Q: A loop tryptophan sits in this site on the yersiniabactin siderophore biosynthetic protein of Enterobacteriaceae. How does the starting nanobody meet it?

Target: MGNLHVEGRIKEQINRAGEKIAAAEVESALLRLAEVQDCAVVAAPDTLLGERICAFIIAQQVPTDYQQLRQQLTRMGLSAWKIPDQIEFLDHWPLTAVGKIDKKRLTALAVDRYRHSAQ

Nanobody: QVQLVESGGGPVEAGGSLRLSCAASGRITSNTRMAWFRQAPGKEREFLSVLNWNGNLLSIADSVKGRFTMSRDPAKITVYLQMNGLKPEDTAVYYCAAFPRRGLLYGGGDSDEADWGQGTQVTVSS

Predicted starting complex, target first:
């Protein structure tokens, strides 16, 4: 086996403009923020990047300006190219019947909300 | 490792209510997620609900939404499942589970990374 990844347990690589980004690294940074109760970082399709980084966050209070979250990540030393391109807030995770996060639903939601935003 | 003990199961008539408890001890951290699952005979284990360490609801299955409520007593590290409007289809062994946050992303309470209680039987008569 070449460069082995354990699919289904820790596989969350995002190929953004030719760079492989570990979703877990971005998630770990987000989880250090007091307002973040939980998060999931997924890849969403992007016409320029191939894939963009989308962070879904469950928070106690939804901030009105998520630029503050990006600034906090920068201050923590997260490289600019690992800062989420898209940040979305959810009340609850969409889980499958076996208790896994439903990544198809998260990806679909990322696409839908991105189209509705005034990017 | 987390030790988990469920209680509160038993027979109940359709339309009735039960409150399950799961007493947790051992290595519990802010990274720990506490969840309820159930397994009816001959069926796969079904996810019901999950909380973060602070007791915030992270998800609940559509099949029980509006009828079941998960909560936590932070003073005792105990999680509860309040079950209302019980139906014969809710008959199952109910399991409490503890697992790291990443288990929701990949394994959903996969036995390799999860600690499980012994289970408590709920039997709903028609």
């Amino acid at each position: 086996m070449g460069n082995l990844h354990v699919e289904g347990r820790i596989k969350e690589q995002i190929n953004r403009a030719g760079e492989k980004i570990a979703a877990a690294e971005v998630e770990s940074a987000l989880l250090r923020l007091a307002e973040v109760q939980d998060c999931a970082v997924v890849a969403a399709p992007d016409t320029l990047l191939g894939e963009r980084i989308c962070a879904f966050i469950i928070a106690q209070q939804v901030p009105t300006d998520y630029q503050q979250l990006r600034q906090q990540l920068t201050r923590m030393g997260l490289s600019a190219w690992k800062i989420p391109d898209q940040i979305e807030f959810l009340d609850h995770w969409p889980l499958t019947a076996v208790g896994k996060i439903d990544k198809k639903r998260l990806t679909a939601l990322a696409v839908d909300r991105y189209r509705h935003s005034a990017q | 490792q987390v030790q988990l003990v469920e209680s509160g199961g038993g027979p109940v008539e359709a339309g009735g209510s039960l409150r399950l408890s799961c007493a947790a001890s051992g290595r519990i951290t802010s990274n720990t997620r506490m969840a309820w699952f159930r397994q009816a005979p001959g069926k796969e284990r079904e996810f019901l609900s999950v909380l973060n360490w602070n007791g915030n609801l992270l998800s609940i299955a559509d099949s029980v939404k509006g009828r079941f409520t998960m909560s936590r007593d932070p003073a005792k590290i105990t999680v509860y499942l309040q079950m209302n409007g019980l139906k014969p289809e809710d008959t199952a062994v109910y399991y409490c589970a503890a697992f790291p946050r990443r288990g929701l992303l990949y394994g959903g309470g996969d036995s390799d990374e999860a600690d499980w209680g012994q289970g408590t039987q709920v039997t709903v008569s028609s």

A: Every structure and binding effect here is computed, not measured. CDR2 lies against target Trp93, while CDR3 reaches target Glu27, Asp38 and Ile101. Numbering is sequential along each chain, and residues belong to the binder unless marked as the target's. Each variant is compared with the parent sequence, the best design so far.

Q: What does A114Y do in CDR3?

A: It brings a large predicted gain and enters the parent sequence. Alanine has no steady contact, and tyrosine only grazes target Lys100. However, new hydrogen bonds join the Gly103 backbone to target Lys100 and Tyr106 to target Glu27, so the ring may help by positioning the loop.

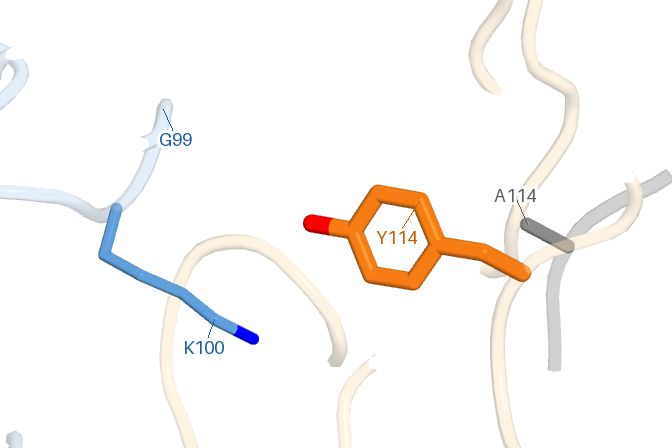
A114Y beside target Gly99 and Lys100, with the old side chain gray, the new orange and target residues blue. The close-ups each come from a single predicted structure, whose polar contacts are dashed; only those that persist from model to model count as bonds in the text.

Q: And L104F, in the same loop?

A: Predicted affinity is lower. Phenylalanine keeps leucine's packing and backbone bond with target Ile101 and also reaches target Trp93 and Leu95. Framework Phe47 loses its backbone bond to target Ala97, which may outweigh the extra packing.

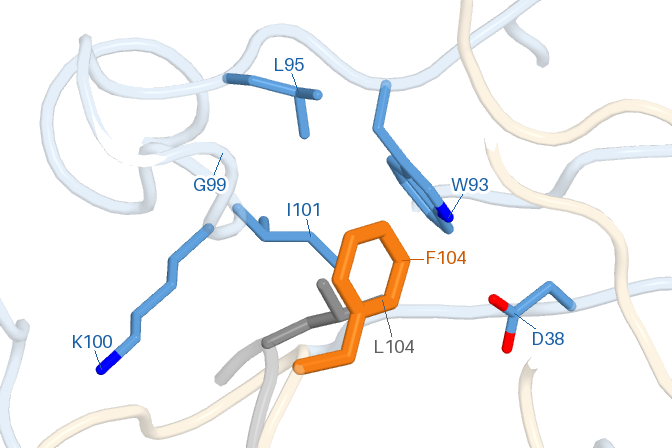
L104F with target Trp93, Leu95 and Ile101.

Q: What about L57F+L58H+Y106W?

A: The predicted loss is large. In the parent sequence, Leu57 touches target His92, Leu58 meets target Asp38 and Trp93, and Tyr106 bonds to target Glu27. The variant cannot be placed reliably, so its contacts offer no explanation.

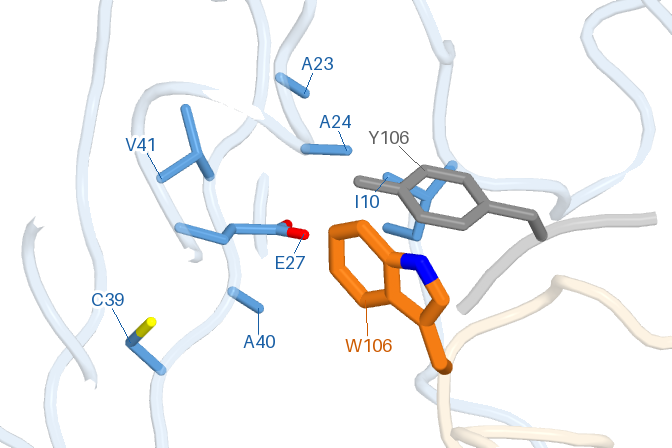
Y106W laid onto the parent pose, near target Ile10 and Glu27.

Q: How does S59A fare in CDR2?

A: Predicted affinity is essentially unchanged, and serine stays. Alanine still touches target Leu95 but gives up serine's packing and hydrogen bond with target Trp93, while Tyr106 releases target Glu12 and Glu27. These contacts seem dispensable here.

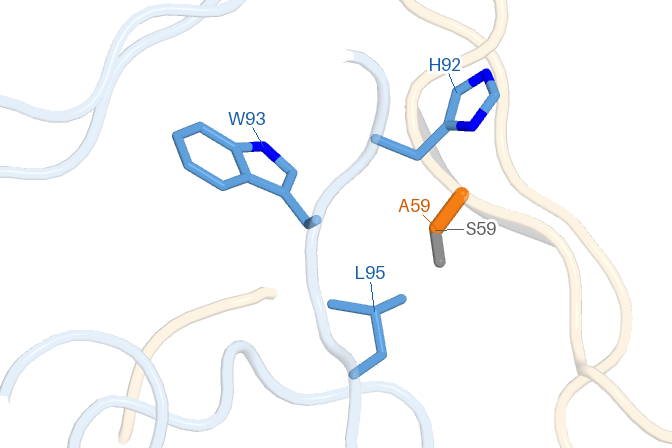
S59A with target His92, Trp93 and Leu95.

Q: What follows from R33H+N56H+R101M?

A: The predicted effect is negative. Arg33 in CDR1 loses its salt bridge to target Asp38, and Arg101 in CDR3 its bridges to target Glu27 and Asp38. Met101 still touches target Leu31, His56 rests against target Gln37 and Ile58, and Arg102 picks up target Glu27. Poorer pairing with this acidic patch is a plausible cause, though no change is isolated.

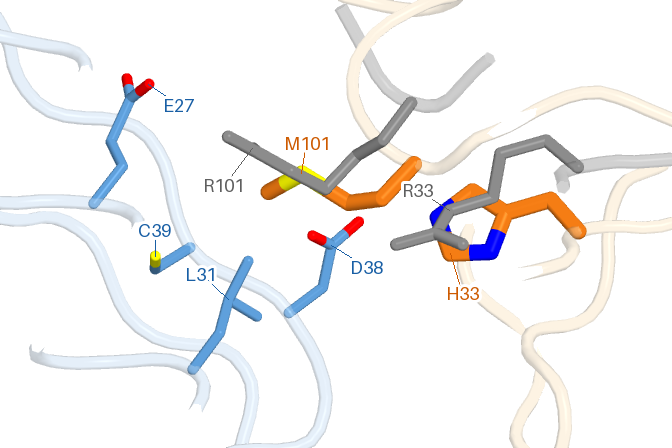
R101M and R33H with target Glu27, Leu31 and Asp38.

Q: And L104F+D110G?

A: It gives a large predicted loss. Phe104 again adds packing while Phe47 loses its backbone bond, and now Gly103 also loses its bond to target Lys100. Neither residue at 110 has a steady target contact, yet the result is worse than L104F alone, perhaps because glycine loosens CDR3.

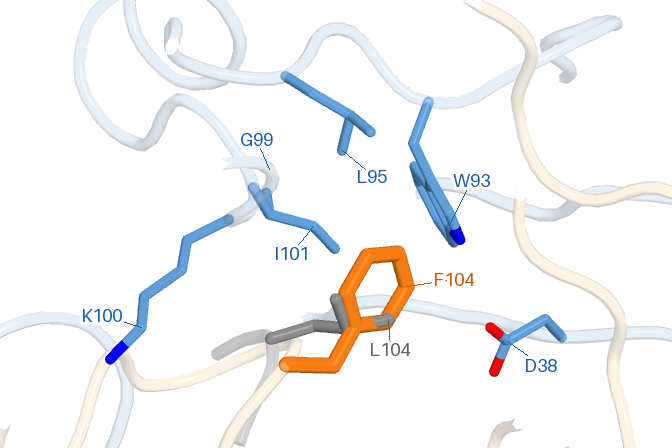
L104F beside target Trp93, Leu95 and Lys100.

Q: What does R33Y+F99I+L104F do?

A: Predicted affinity is higher, and this becomes the parent sequence. Tyr33 replaces the salt bridge to target Asp38 with a hydrogen bond and packing, Phe104 spreads over the target's hydrophobic Trp93, Leu95 and Ile101, and position 99 stays off the interface. Phe37 also gains contact with target Val98, Leu58 with target Trp93, and Asp110 with target Lys100. Since L104F alone is unfavorable, the gain presumably needs one or both companion changes.

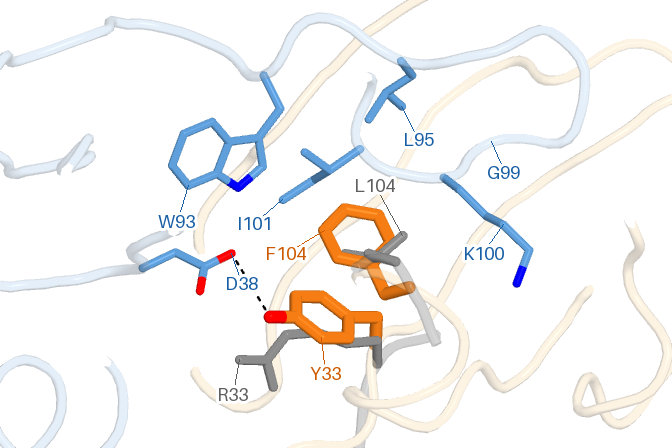
L104F and R33Y with target Asp38, Trp93 and Ile101.

Q: How about Y114F?

A: The predicted effect is positive, so Phe114 is carried forward. The ring stays against target Lys100 but no longer bonds to the backbone of target Val98. The ring seems to be what matters, and the hydroxyl may not repay the cost of shedding water.

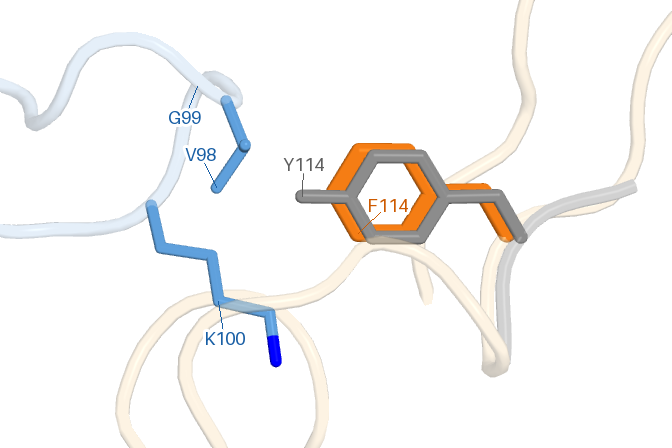
Y114F with target Val98, Gly99 and Lys100.

Q: What happens with L57E+F104G+L105I?

A: Predicted affinity is much lower, and no dependable binding arrangement emerges. Leu57 is marginal in the parent sequence, but Phe104 covers the hydrophobic patch and Leu105 lies against target Ala40, Ile101 and Lys103. Removing the ring could be costly, although the changes cannot be separated.

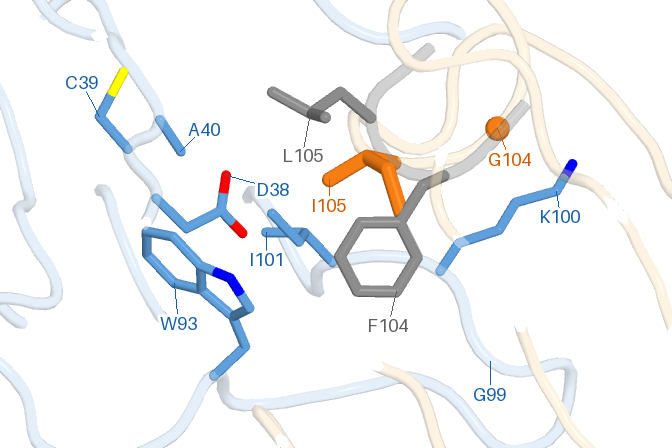
F104G and L105I with target Ala40, Trp93 and Ile101.

Q: And L58S in CDR2?

A: The predicted loss is large. Leucine fits against target Asp38, Ile58 and Trp93, pairing backbones with that tryptophan, whereas serine merely brushes target His92. The hydrophobic side chain probably holds this stretch of backbone in place.

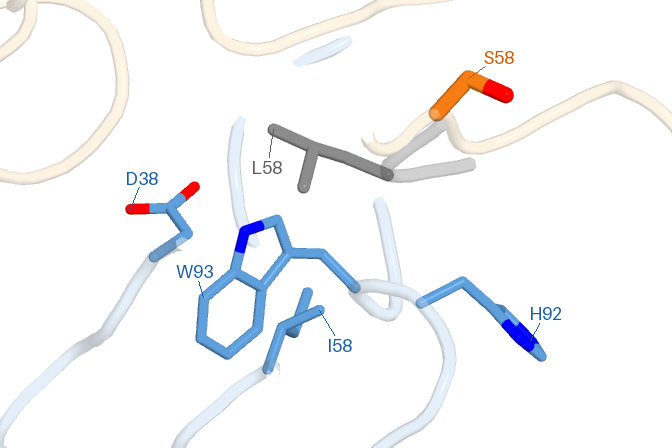
L58S with target Asp38, Ile58, His92 and Trp93.

Q: What comes of Y33R+Y106W+G109V?

A: The predicted effect is strongly negative. In the parent sequence, Tyr33 and Tyr106 hydrogen-bond to target Asp38 and Glu27 respectively, and Gly109 skims target Val98. Added bulk might crowd CDR3, but the variant's placement is too uncertain to tell.

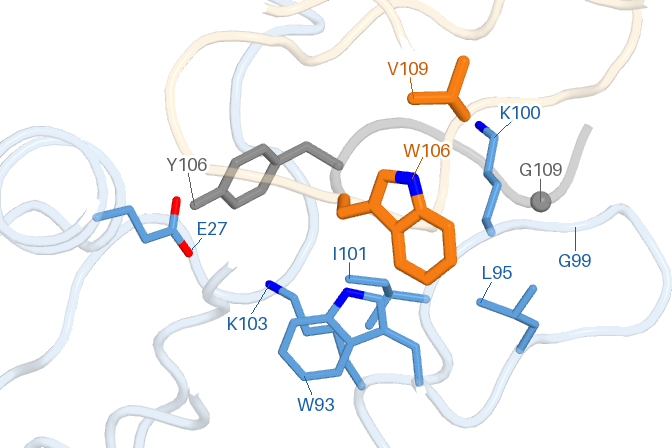
Y106W and G109V laid onto the parent pose, with target Glu27, Gly99 and Lys100.

Q: What does F114D do?

A: It produces a predicted loss. Aspartate trades ring packing for a salt bridge with target Lys100, while Asp110 loses its backbone bond to that lysine and Leu105 leaves target Ala40 and Lys103. An aromatic ring apparently supports the loop better than a matching charge.

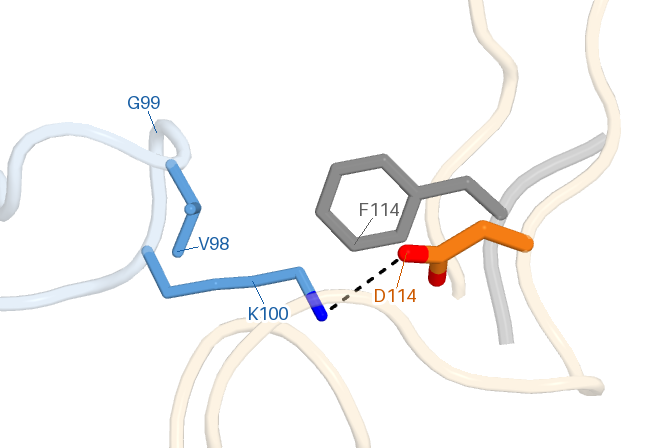
F114D with target Val98, Gly99 and Lys100.

Q: And R101H+F104M+Y106Q?

A: Predicted affinity is far lower. The changes replace the arginine bridging target Glu27 and Asp38, the ring against target Trp93, and the tyrosine bonded to target Glu27. With no trustworthy model of the complex, the cause remains open.

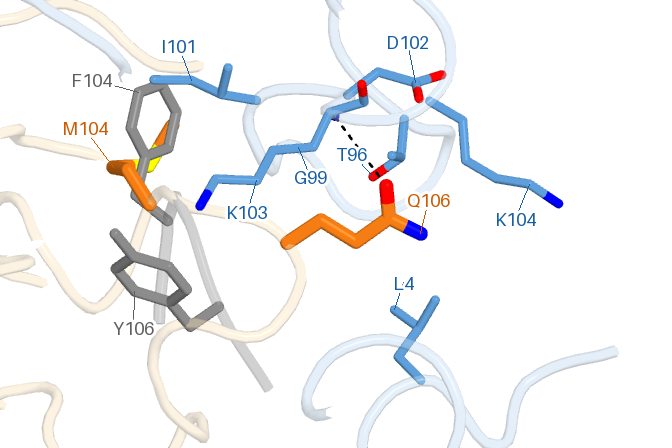
Y106Q and F104M with target Gly99, Ile101 and Lys103.

Q: How does W53F+Y106S fare?

A: There is a predicted gain, and both changes join the parent sequence. Position 53 in CDR2 loses contact with target Leu31, and position 106 moves its hydrogen bond from target Glu27 to target Lys100. A small polar residue may suit the loop there, but other contacts also disappear, so the gain is not clearly explained or attributable to either change.

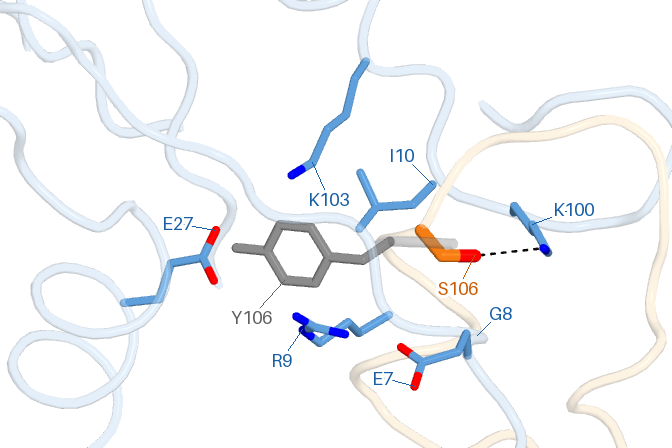
Y106S with target Ile10, Glu27 and Lys100.

Q: What about Y33F+L58I?

A: A large predicted loss results, with no reliable fit to the target. Phenylalanine lacks the hydroxyl Tyr33 offers target Asp38, and isoleucine branches closer to the backbone that pairs with target Trp93. Either or both could matter.

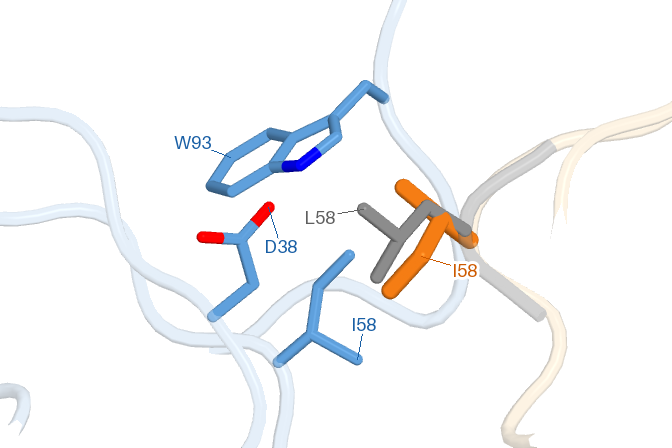
L58I with target Asp38, Ile58 and Trp93.

Q: And F104G+L105I+D110E?

A: The predicted effect is strongly negative. In the parent sequence, Phe104 and Leu105 both lie against target Ile101, and Asp110 has a backbone bond to target Lys100. The variant's position is unresolved, as with the earlier one containing F104G+L105I, which casts suspicion on that pair.

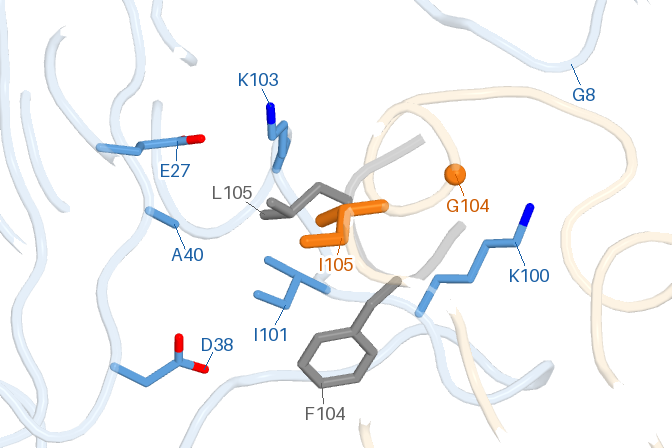
F104G and L105I laid onto the parent pose, with target Lys100, Ile101 and Lys103.

Q: Which design comes out best overall?

A: The one carrying R33Y+W53F+F99I+L104F+Y106S+A114F. Its predicted affinity is much higher than the starting design's, and its interface is confidently modelled.

Sequence: QVQLVESGGGPVEAGGSLRLSCAASGRITSNTYMAWFRQAPGKEREFLSVLNFNGNLLSIADSVKGRFTMSRDPAKITVYLQMNGLKPEDTAVYYCAAIPRRGFLSGGGDSDEFDWGQGTQVTVSS

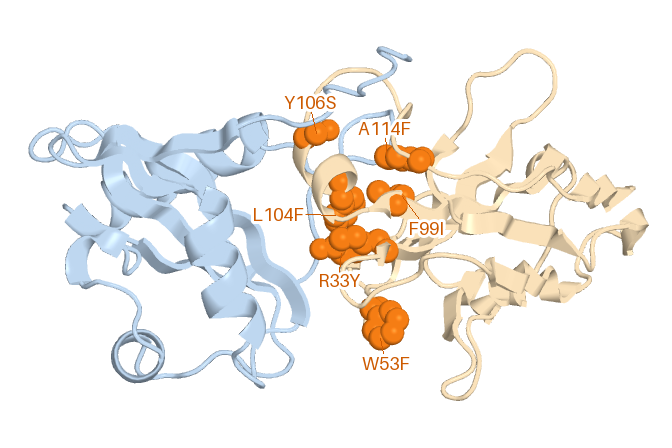
The final complex, with the target pale blue, the binder pale orange and side chains that differ from the start as orange spheres.

Q: So what does this target want from a binder?

A: The predictions favor hydrophobic cover around target Trp93, Leu95 and Ile101. Leu58 has the clearest support, joined by Phe47, Leu105 and Phe104, though Phe104 comes out ahead only alongside Tyr33 and Ile99. At the acidic patch, the favored design pairs Arg101 with target Glu27 and Asp38 and offers the latter a hydrogen bond from Tyr33. Around target Lys100, it places an aromatic ring at 114, preferably phenylalanine, with hydrogen bonds from Ser106, Gly107 and Asp110 and a salt bridge from Glu113.

The predictions disfavor serine at 58 and aspartate at 114. From combined changes only, they also argue against replacing Arg101, glycine at 104 or 110, and tryptophan at 106. An added contact seems worth having only when the rest of the interface accommodates it.